# Designing a minibinder against a spider DUF19 domain

The target is a DUF19 domain-containing protein from Araneidae, the orb-weaver spiders. The site poses a mixed chemical problem. Much of it is greasy and aromatic, with Phe28, Phe32, Phe55, Phe87 and Phe172 among its residues, yet Glu23, Glu35 and Asp126 place negative charge there too. A binder must cover the oily surface while giving the polar groups suitable partners.

Target sequence: MKFLIVVILLSFGEPFAQSQVCELNPMFFCSFEIEPFLQSPPEDEDSLVHLCGLFVKYFRCMRTFATKCDKSEDYRPYKYIQDARNFVGGLCFEGSFLQQDYLRFAKCYKNAMPEIRPCQEKFDTDHDYYFSPYEVKDPETIEDICKKHRANVGCISEVIRMKCGGEAKHVFLRIVQLSKYLLVTCPKFDEVN

The starting design is a 63-residue minibinder with three helices. Helices 1 and 2 meet the target around Phe28 and Met27, and helix 3 lies among Phe55, Phe87 and Phe172.

Starting binder sequence: MKIKLPYTYKELRERFKKDFKIVNPGASKEEEERLFKFAKKVYRAFYVYGSPASLFVQEFLSP

In silico complex, binder last:
């Protein structure tokens, strides 16, 4: 499938098409171009730089939608924008220390993926949140989910340590921390920030 | 801490299907299901993890 976001933006750059674009959910509409490039971790500089460019286009698309459609409060929480900028500035800034560290181990991360898969399957974190009928969760349920997500990260980081070394593990954990993956599932982790 | 999710599974799927038909009316069912799997990861990034950048790490963390 081709780049839907580019086609839609070009098709709806004219005023008469803008109302149909504003009926779309930008969370889906702005992100579809990224999907083919998140099939495995980028293993080299060209792949990482390309993926970083797609993240920039994604954030720009979200901003354009929010301003043109007056929907910023629904799809652009200010904290989420800042965290996304920090990630891009850390990993995607050309020549940054984090980018250099990632690229040093990138091929090993990709080669480790078959051994990471059992961690993903064992902890099965995908089913905990996204389709829950819960709009509110009690603290005990949140703590159990937090423990599972931490165990998944721990399992993966140990595979990385064994296959790629201790420095690769530390770089991986810095990327996880920068992404704020555990922010909502583990509130105590956020308190350390 | 209480976590409040803006969509049920049914609501997310219905909204995705509507948008997908508008953008890609000729796509196969296989393409639709593949992109819905990705749309779920995007939903988690925005509303569960609170970080759109978490899309990068979800590749390591979930099948």
């Amino acid at each position: 499938m081709k780049f839907l976001i580019v086609v839609i933006l070009l098709s709806f750059g004219e005023p008469f098409a803008q109302s149909q674009v504003c009926e779309l959910n930008p969370m889906f509409f702005c992100s579809f171009e990224i999907e083919p490039f998140l099939q495995s971790p980028p293993e080299d500089e060209d792949s990482l730089v390309h993926l970083c460019g797609l993240f920039v286009k994604y954030f720009r698309c979200m901003r354009t939608f929010a301003t043109k459609c007056d929907k910023s409060e629904d799809y652009r929480p200010y904290k989420y924008i800042q965290d996304a900028r920090n990630f891009v500035g850390g990993l995607c800034f050309e020549g940054s220390f984090l980018q250099q560290d990632y690229l040093r181990f990138a091929k090993c991360y990709k080669n480790a993926m078959p051994e990471i898969r059992p961690c993903q399957e064992k902890f099965d974190t995908d089913h905990d949140y996204y389709f829950s009928p819960y709009e509110v969760k009690d603290p005990e349920t949140i703590e159990d989910i937090c423990k599972k997500h931490r165990a998944n990260v721990g399992c993966i980081s140990e595979v990385i340590r064994m296959k790629c070394g201790g420095e690769a593990k530390h770089v991986f954990l810095r990327i996880v921390q920068l992404s704020k993956y555990l922010l909502v599932t583990c509130p105590k982790f956020d308190e350390v920030n | 801490m209480k976590i409040k999710l803006p969509y049920t599974y049914k609501e997310l799927r219905e909204r995705f299907k509507k948008d997908f038909k508008i953008v890609n009316p000729g796509a196969s069912k296989e393409e639709e299901e593949r992109l819905f799997k990705f749309a779920k990861k995007v939903y988690r990034a925005f509303y569960v993890y609170g970080s759109p950048a978490s899309l990068f790490v979800q590749e390591f963390l979930s099948p």

Every structure and every binding outcome here comes from computation on modelled complexes, not from laboratory measurement.

## Trial 1: A39P/F60I

Predicted interface quality for A39P/F60I against the target: likely far worse than that of the best design so far, which stays unchanged. In that design, Ala39 on helix 2 touches the target's Phe28. Phe60 on helix 3 sits against the target's Pro41, Tyr109, Met113 and Phe172, while its backbone hydrogen-bonds to Gln120. The variant has no dependable modelled placement, so its new contacts cannot be read. Proline tends to disrupt a helix, which may contribute, but the two replacements cannot be separated.

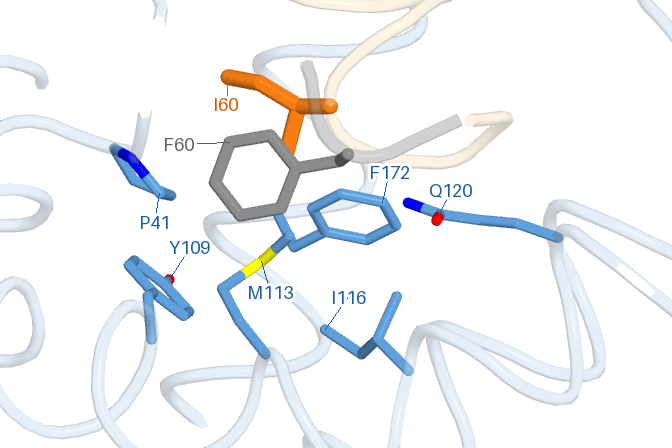
F60I, with the old side chain in gray, the new one in orange and the target's Pro41, Tyr109, Met113, Ile116, Gln120 and Phe172 in blue. The close-ups each come from a single predicted structure, whose polar contacts are dashed; the text counts only contacts that most of the models share.

## Trial 2: S62H

With S62H in place, the binder is predicted to match the best design so far, and the replacement is not carried forward. Ser62, in the loop after helix 3, hydrogen-bonds to the target's Asp126. His62 instead hydrogen-bonds to the target's Asp124 and Tyr181 and rests against both, while the binder's Pro63 gains contact with Gln120. One polar arrangement seems to have been exchanged for another of similar value.

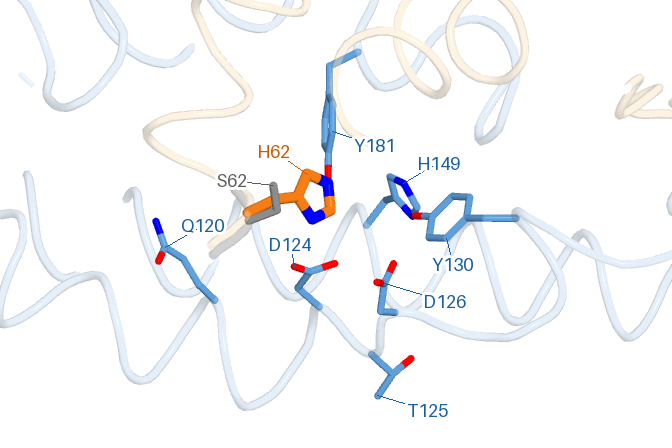
S62H beside the target's Asp124, Asp126 and Tyr181.

## Trial 3: V48W/F60Y

V48W/F60Y probably impairs binding, and the predicted loss is large, so the best design so far stands. Val48, at the end of helix 2, makes only light contact with the target's Val184 and Thr185. Phe60 fills the same largely nonpolar surroundings as before. The model again gives no reliable placement for either new side chain. Tyrosine keeps the ring that isoleucine lacked but adds a polar hydroxyl, a possible cost here. The much bulkier Trp48 could equally be responsible.

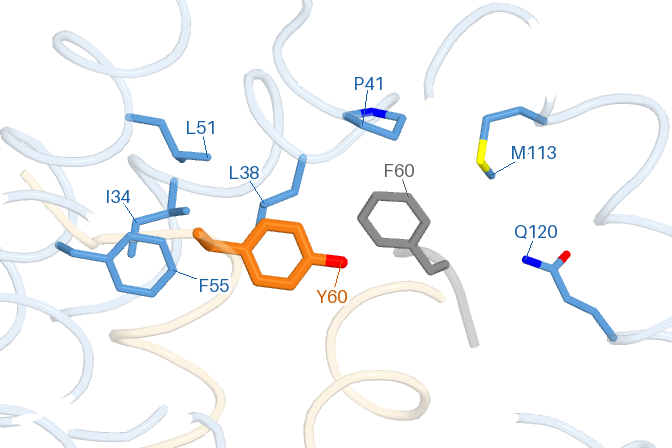
F60Y near the target's Pro41, Leu51, Phe55, Met113 and Gln120.

## Trial 4: I3L/F38L

It is the I3L/F38L variant whose binding to the target is assessed here, and that binding is predicted to be weaker than that of the best design so far, which is kept. Ile3, in the first loop, touches the target's Ile142 and Val184, whereas Leu3 finds no lasting partner. On helix 2, Phe38 reaches the target's Ser31, Glu35 and Leu38, and Leu38 of the binder loses the last of these. The smaller side chain at position 38 may cover less surface, though the trial does not isolate it.

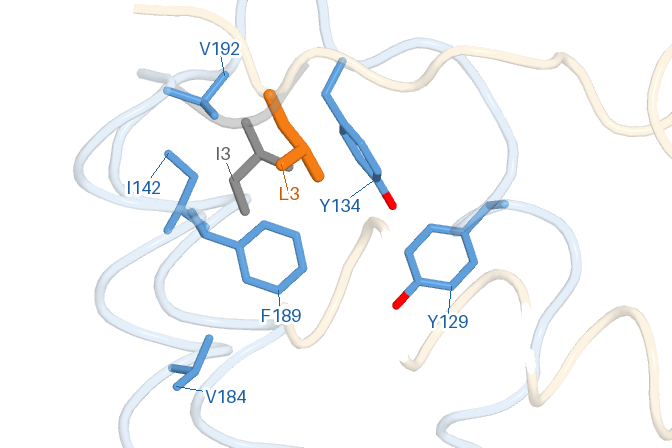
I3L in the region of the target's Ile142 and Val184.

## Trial 5: N24L/G50R

Computed N24L/G50R vs. the best design so far; predicted outcome positive for binding. Both replacements are carried forward. Asn24, in the loop after helix 1, has no steady partner, while Leu24 lies against the target's Phe32. Gly50, in the loop before helix 3, makes only slight contacts, and Arg50 settles against the target's Tyr80 and Val184. Elsewhere the binder's Phe20 gains Phe28, but its Phe16 loses Phe32. A nonpolar side chain beside Phe32 is a plausible benefit, though this trial cannot divide the credit.

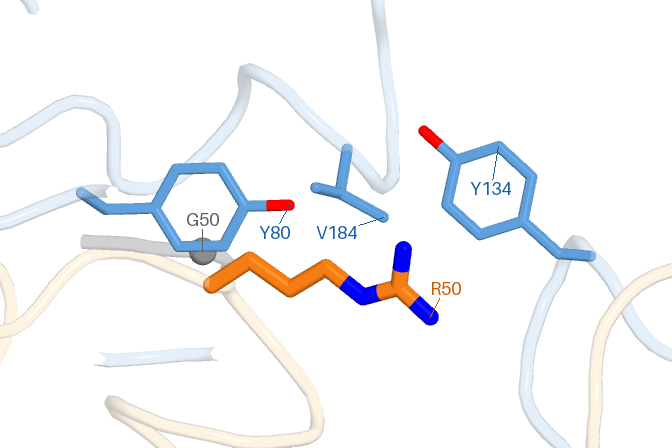
G50R beside the target's Tyr80 and Val184.

## Trial 6: F20Q/F60N

Predicted interface quality for F20Q/F60N against the target: likely far worse than that of the best design so far, which remains in place. Phe20 on helix 1 touches the target's Phe28, and Phe60 still occupies its site among Pro41, Tyr109, Met113 and Phe172. Neither new side chain can be placed with confidence. Both replacements put a polar amide where an aromatic ring had met largely nonpolar residues, a likely mismatch, but their separate effects are unknown.

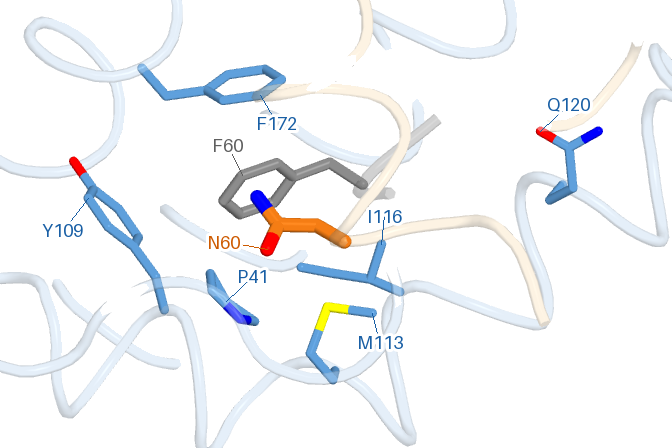
F60N near the target's Pro41, Tyr109, Met113, Gln120 and Phe172.

## Trial 7: E59V

With E59V in place, the binder is predicted to outbind the best design so far, and the replacement is carried forward. Glu59 on helix 3 lies against the target's Leu38 and Gln39. Val59 meets Leu38, Ser40 and Pro41, and the backbone hydrogen bond from position 59 to Gln120 survives. The binder's Tyr49 loses hydrogen bonds to His149 and Tyr181, yet the prediction still improves. An uncharged, nonpolar side chain probably suits Leu38 and Pro41 better than a carboxylate.

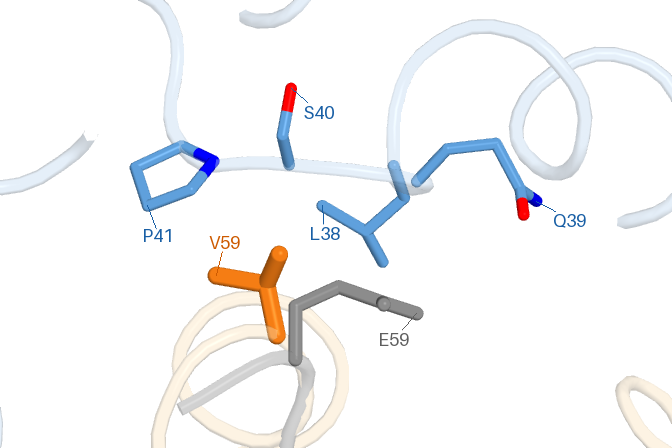
E59V against the target's Leu38, Gln39, Ser40 and Pro41.

## Trial 8: Y49Q/F56I

Y49Q/F56I probably impairs binding, with a large predicted loss, and neither replacement is kept. Gln49 hydrogen-bonds to the target's His149 and still touches Tyr181, so that loop position remains engaged. On helix 3, Phe56 reaches the target's Pro42, Leu51, Phe55, Phe87, Leu91 and Ile175, but Ile56 retains only Phe55 and Phe87. Isoleucine's smaller, non-aromatic side chain may leave this pocket underfilled, although Y49Q was changed alongside it.

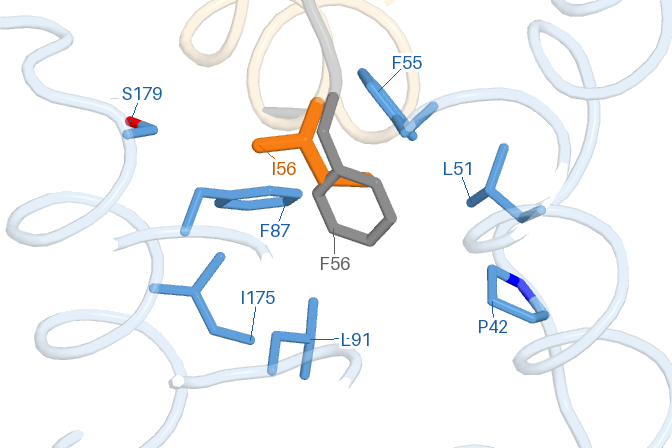
F56I in the pocket formed by the target's Pro42, Leu51, Phe55, Phe87, Leu91 and Ile175.

## Trial 9: L5T

It is the L5T variant whose binding to the target is assessed here, and that binding is predicted to be on par with that of the best design so far, which does not change. Leu5, in the first loop, touches the target's Tyr130 and Phe131, while Thr5 moves to Pro133. The binder's Asp19 also loses contact with Phe28. These losses alone would suggest some harm, so the contacts do not explain the level result.

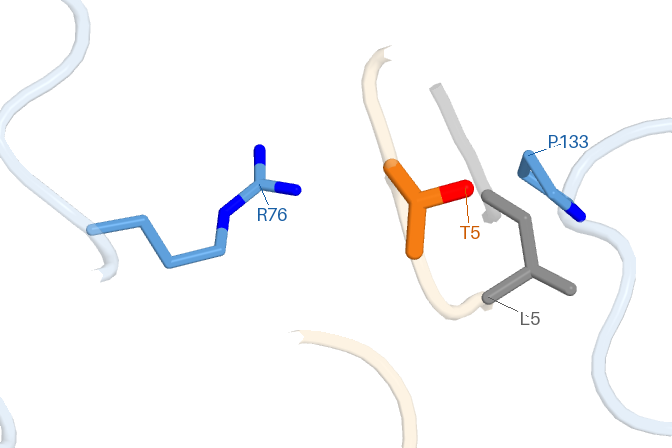
L5T near the target's Arg76 and Pro133.

## Trial 10: R50G

Computed R50G vs. the best design so far; predicted outcome flat for binding. Arg50 is therefore retained. Restoring glycine reduces firm contact with the target's Tyr80 and Val184 to a light touch, without a predicted penalty. Arg50 probably contributes little in this background, perhaps because its charge gains no paired partner. That makes N24L the likelier source of the gain when the two arrived together, though it was never tested alone.

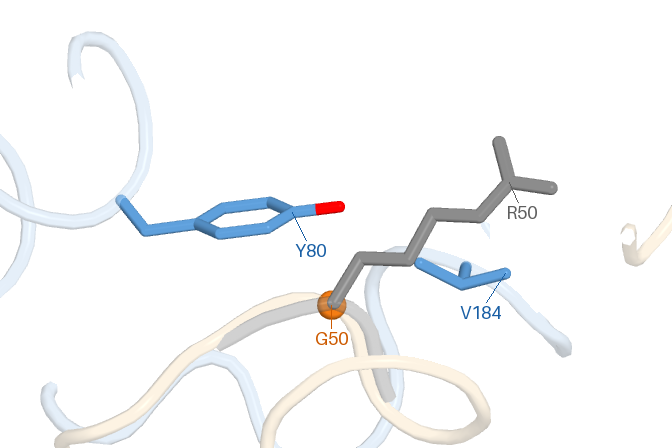
R50G beside the target's Tyr80 and Val184.

## Trial 11: D19E/S51D

Predicted interface quality for D19E/S51D against the target: likely worse than that of the best design so far, which stays. On helix 1, Glu19 keeps Asp19's side-chain hydrogen bond to the backbone of the target's Asn25 but loses contact with Phe28. In the loop before helix 3, Asp51 still touches Lys180 but loses Ser51's hydrogen bond to the backbone of Ser179. That lost bond may matter more than the new charge near Lys180, though neither replacement is isolated.

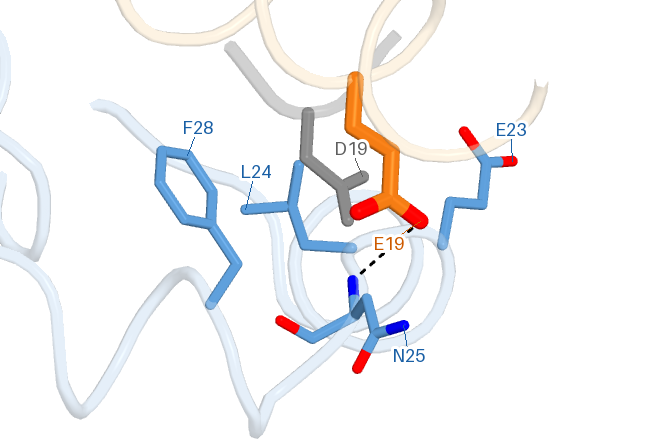
D19E near the target's Glu23, Leu24, Asn25 and Phe28.

## Trial 12: V42Y/P52K

With V42Y/P52K in place, the binder is predicted to underperform the best design so far by a wide margin, and the earlier residues remain. Val42 on helix 2 sits against the target's Met27 and Ser31. Pro52, at the start of helix 3, contacts Tyr58, Phe59, Tyr80 and Ile81, with its backbone hydrogen-bonded to Tyr58. The variant's placement is too uncertain to interpret. Tyrosine's added bulk and lysine's charge are both possible liabilities in these surroundings.

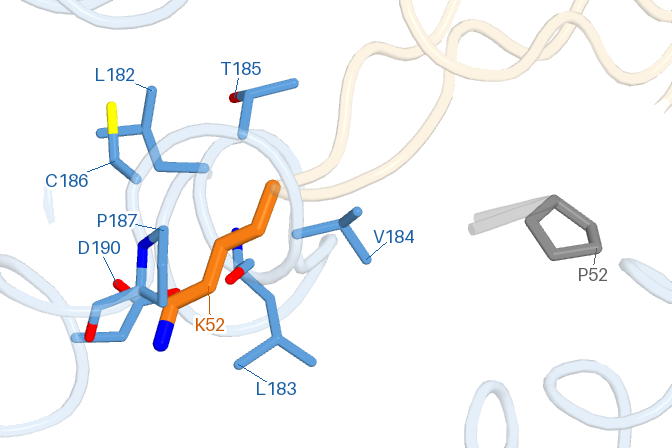
P52K in the region of the target's Leu183, Val184, Thr185 and Pro187.

## Trial 13: V23I/L35F

V23I/L35F probably improves binding, according to the prediction, and both replacements are carried forward. Val23, at the end of helix 1, touches the target's Phe28 and Phe32, and Ile23 adds Phe29. On helix 2, Leu35 touches Glu35, and Phe35 adds Phe32. Small contacts from the binder's Asp19 and Tyr47 disappear. The larger nonpolar side chains plausibly cover more of this phenylalanine-rich surface, but their contributions remain joined.

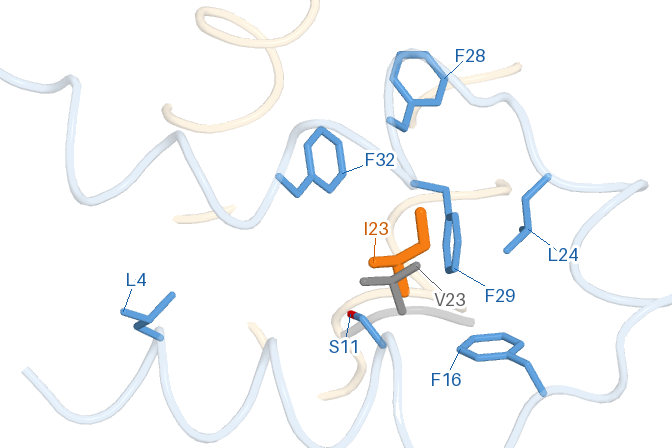
V23I beside the target's Phe28, Phe29 and Phe32.

## Trial 14: F38M/V42I

It is the F38M/V42I variant whose binding to the target is assessed here, and that binding is predicted to be far weaker than that of the best design so far, which is retained. Phe38 touches the target's Ser31, Ile34 and Glu35, whereas Met38 holds Glu35 and gains Leu38. Ile42 keeps Val42's contacts with Met27 and Ser31. The binder's Pro52 also loses Tyr58 and Met62. Losing the aromatic ring at position 38 may contribute, but the local changes do not fully explain so large a drop.

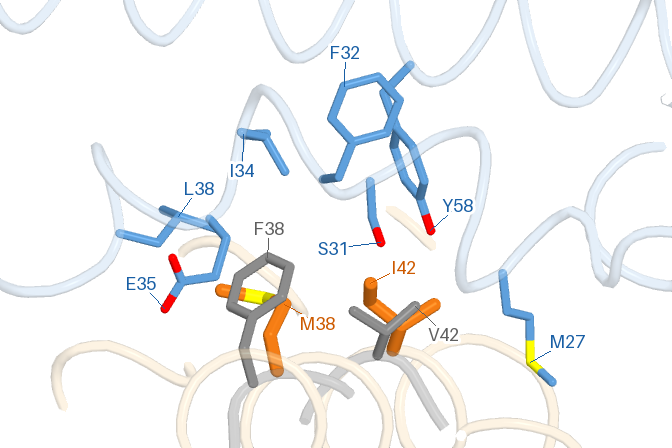
F38M and V42I near the target's Met27, Ser31, Ile34, Glu35 and Leu38.

## Trial 15: R15F/Y43L

Computed R15F/Y43L vs. the best design so far; predicted outcome negative for binding. Neither replacement is carried forward. On helix 1, Arg15's side chain hydrogen-bonds to the backbone of the target's Glu23 and lies along Asn25 and Phe28. Phe15 retains Asn25, now also through its own backbone, but loses the others. On helix 2, Tyr43 touches Met27 and Phe131, while Leu43 has no steady partner. The binder shifts as a whole, and the loss of arginine's polar side chain near Glu23 may be part of the cost.

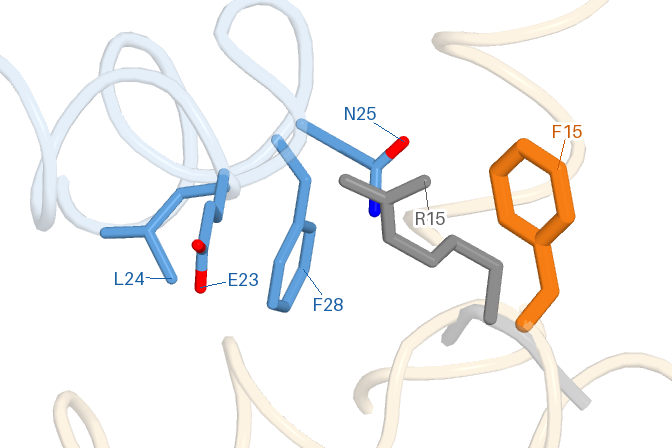
R15F near the target's Glu23, Leu24, Asn25 and Phe28.

## Trial 16: A53W

Predicted interface quality for A53W against the target: likely far worse than that of the best design so far, which is unchanged. Ala53 on helix 3 makes a compact contact with the target's Phe87. Trp53 instead touches Tyr80, Ile81, Asp83, Ala84 and Val184, and the binder adopts a different placement. The indole is probably too large for alanine's position, so its new contacts come at the expense of the original fit.

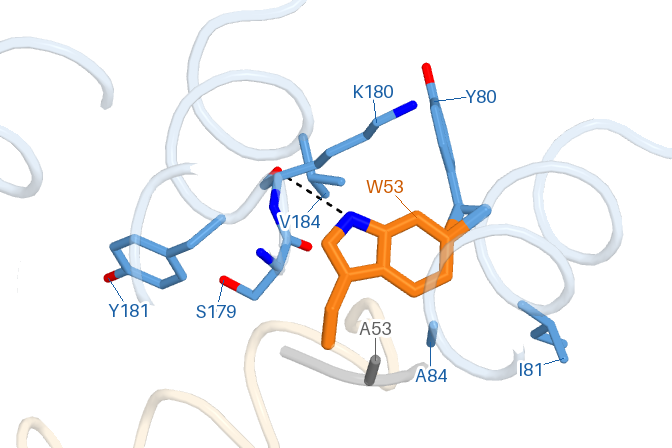
A53W beside the target's Tyr80, Ile81, Ala84 and Val184.

## The overall best design

The best design is the one reached with V23I/L35F. It carries V23I, N24L, L35F, G50R and E59V, and is predicted to bind far better than the starting design.

Final binder sequence: MKIKLPYTYKELRERFKKDFKIILPGASKEEEERFFKFAKKVYRAFYVYRSPASLFVQVFLSP

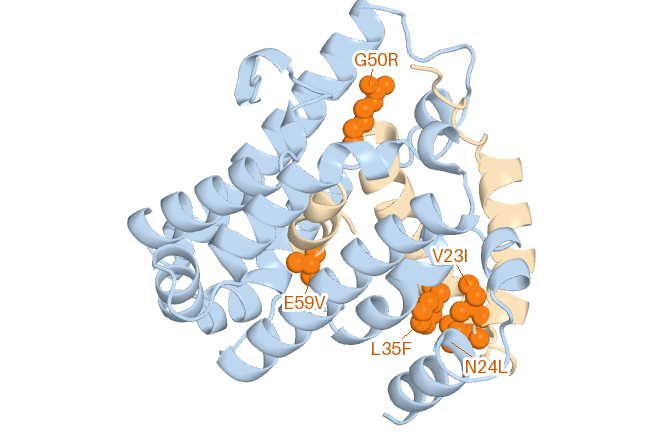
The whole final complex, with the target in pale blue, the binder in pale orange and the side chains that differ from the start as orange spheres.

## What this target wants from a binder

The predictions favor a broad nonpolar face with selective polar anchors. Around the target's Phe28, Phe29 and Phe32, they favor Ile23, Leu24 and Phe35, although each arrived with a partner. At position 59, the evidence is cleaner: valine is favored over glutamate beside Leu38 and Pro41.

Helix 3 carries much of the interface. Phe56 and Phe60 fill aromatic and aliphatic surroundings, and every replacement tried at either position accompanied a large predicted loss. Phenylalanine is the cautious choice at both, though none of those trials isolated it. Phe38 deserves similar care, since leucine and methionine both appeared in weaker variants. Position 53 favors a small side chain, as tryptophan alone was enough to displace the binder.

Among the polar positions, Arg15, Asp19 and Ser51 are worth keeping for their side-chain hydrogen bonds to the target's backbone, with the caution that their replacements were tested in pairs. Arg34 and Arg44 form modelled salt bridges with Glu35 and Asp126, but neither was varied. Positions 5, 50 and 62 look more tolerant of the single replacements tried.

The predictions advise against polar groups in the Phe60 pocket, excess bulk at position 53, and judging a replacement by its new contacts alone.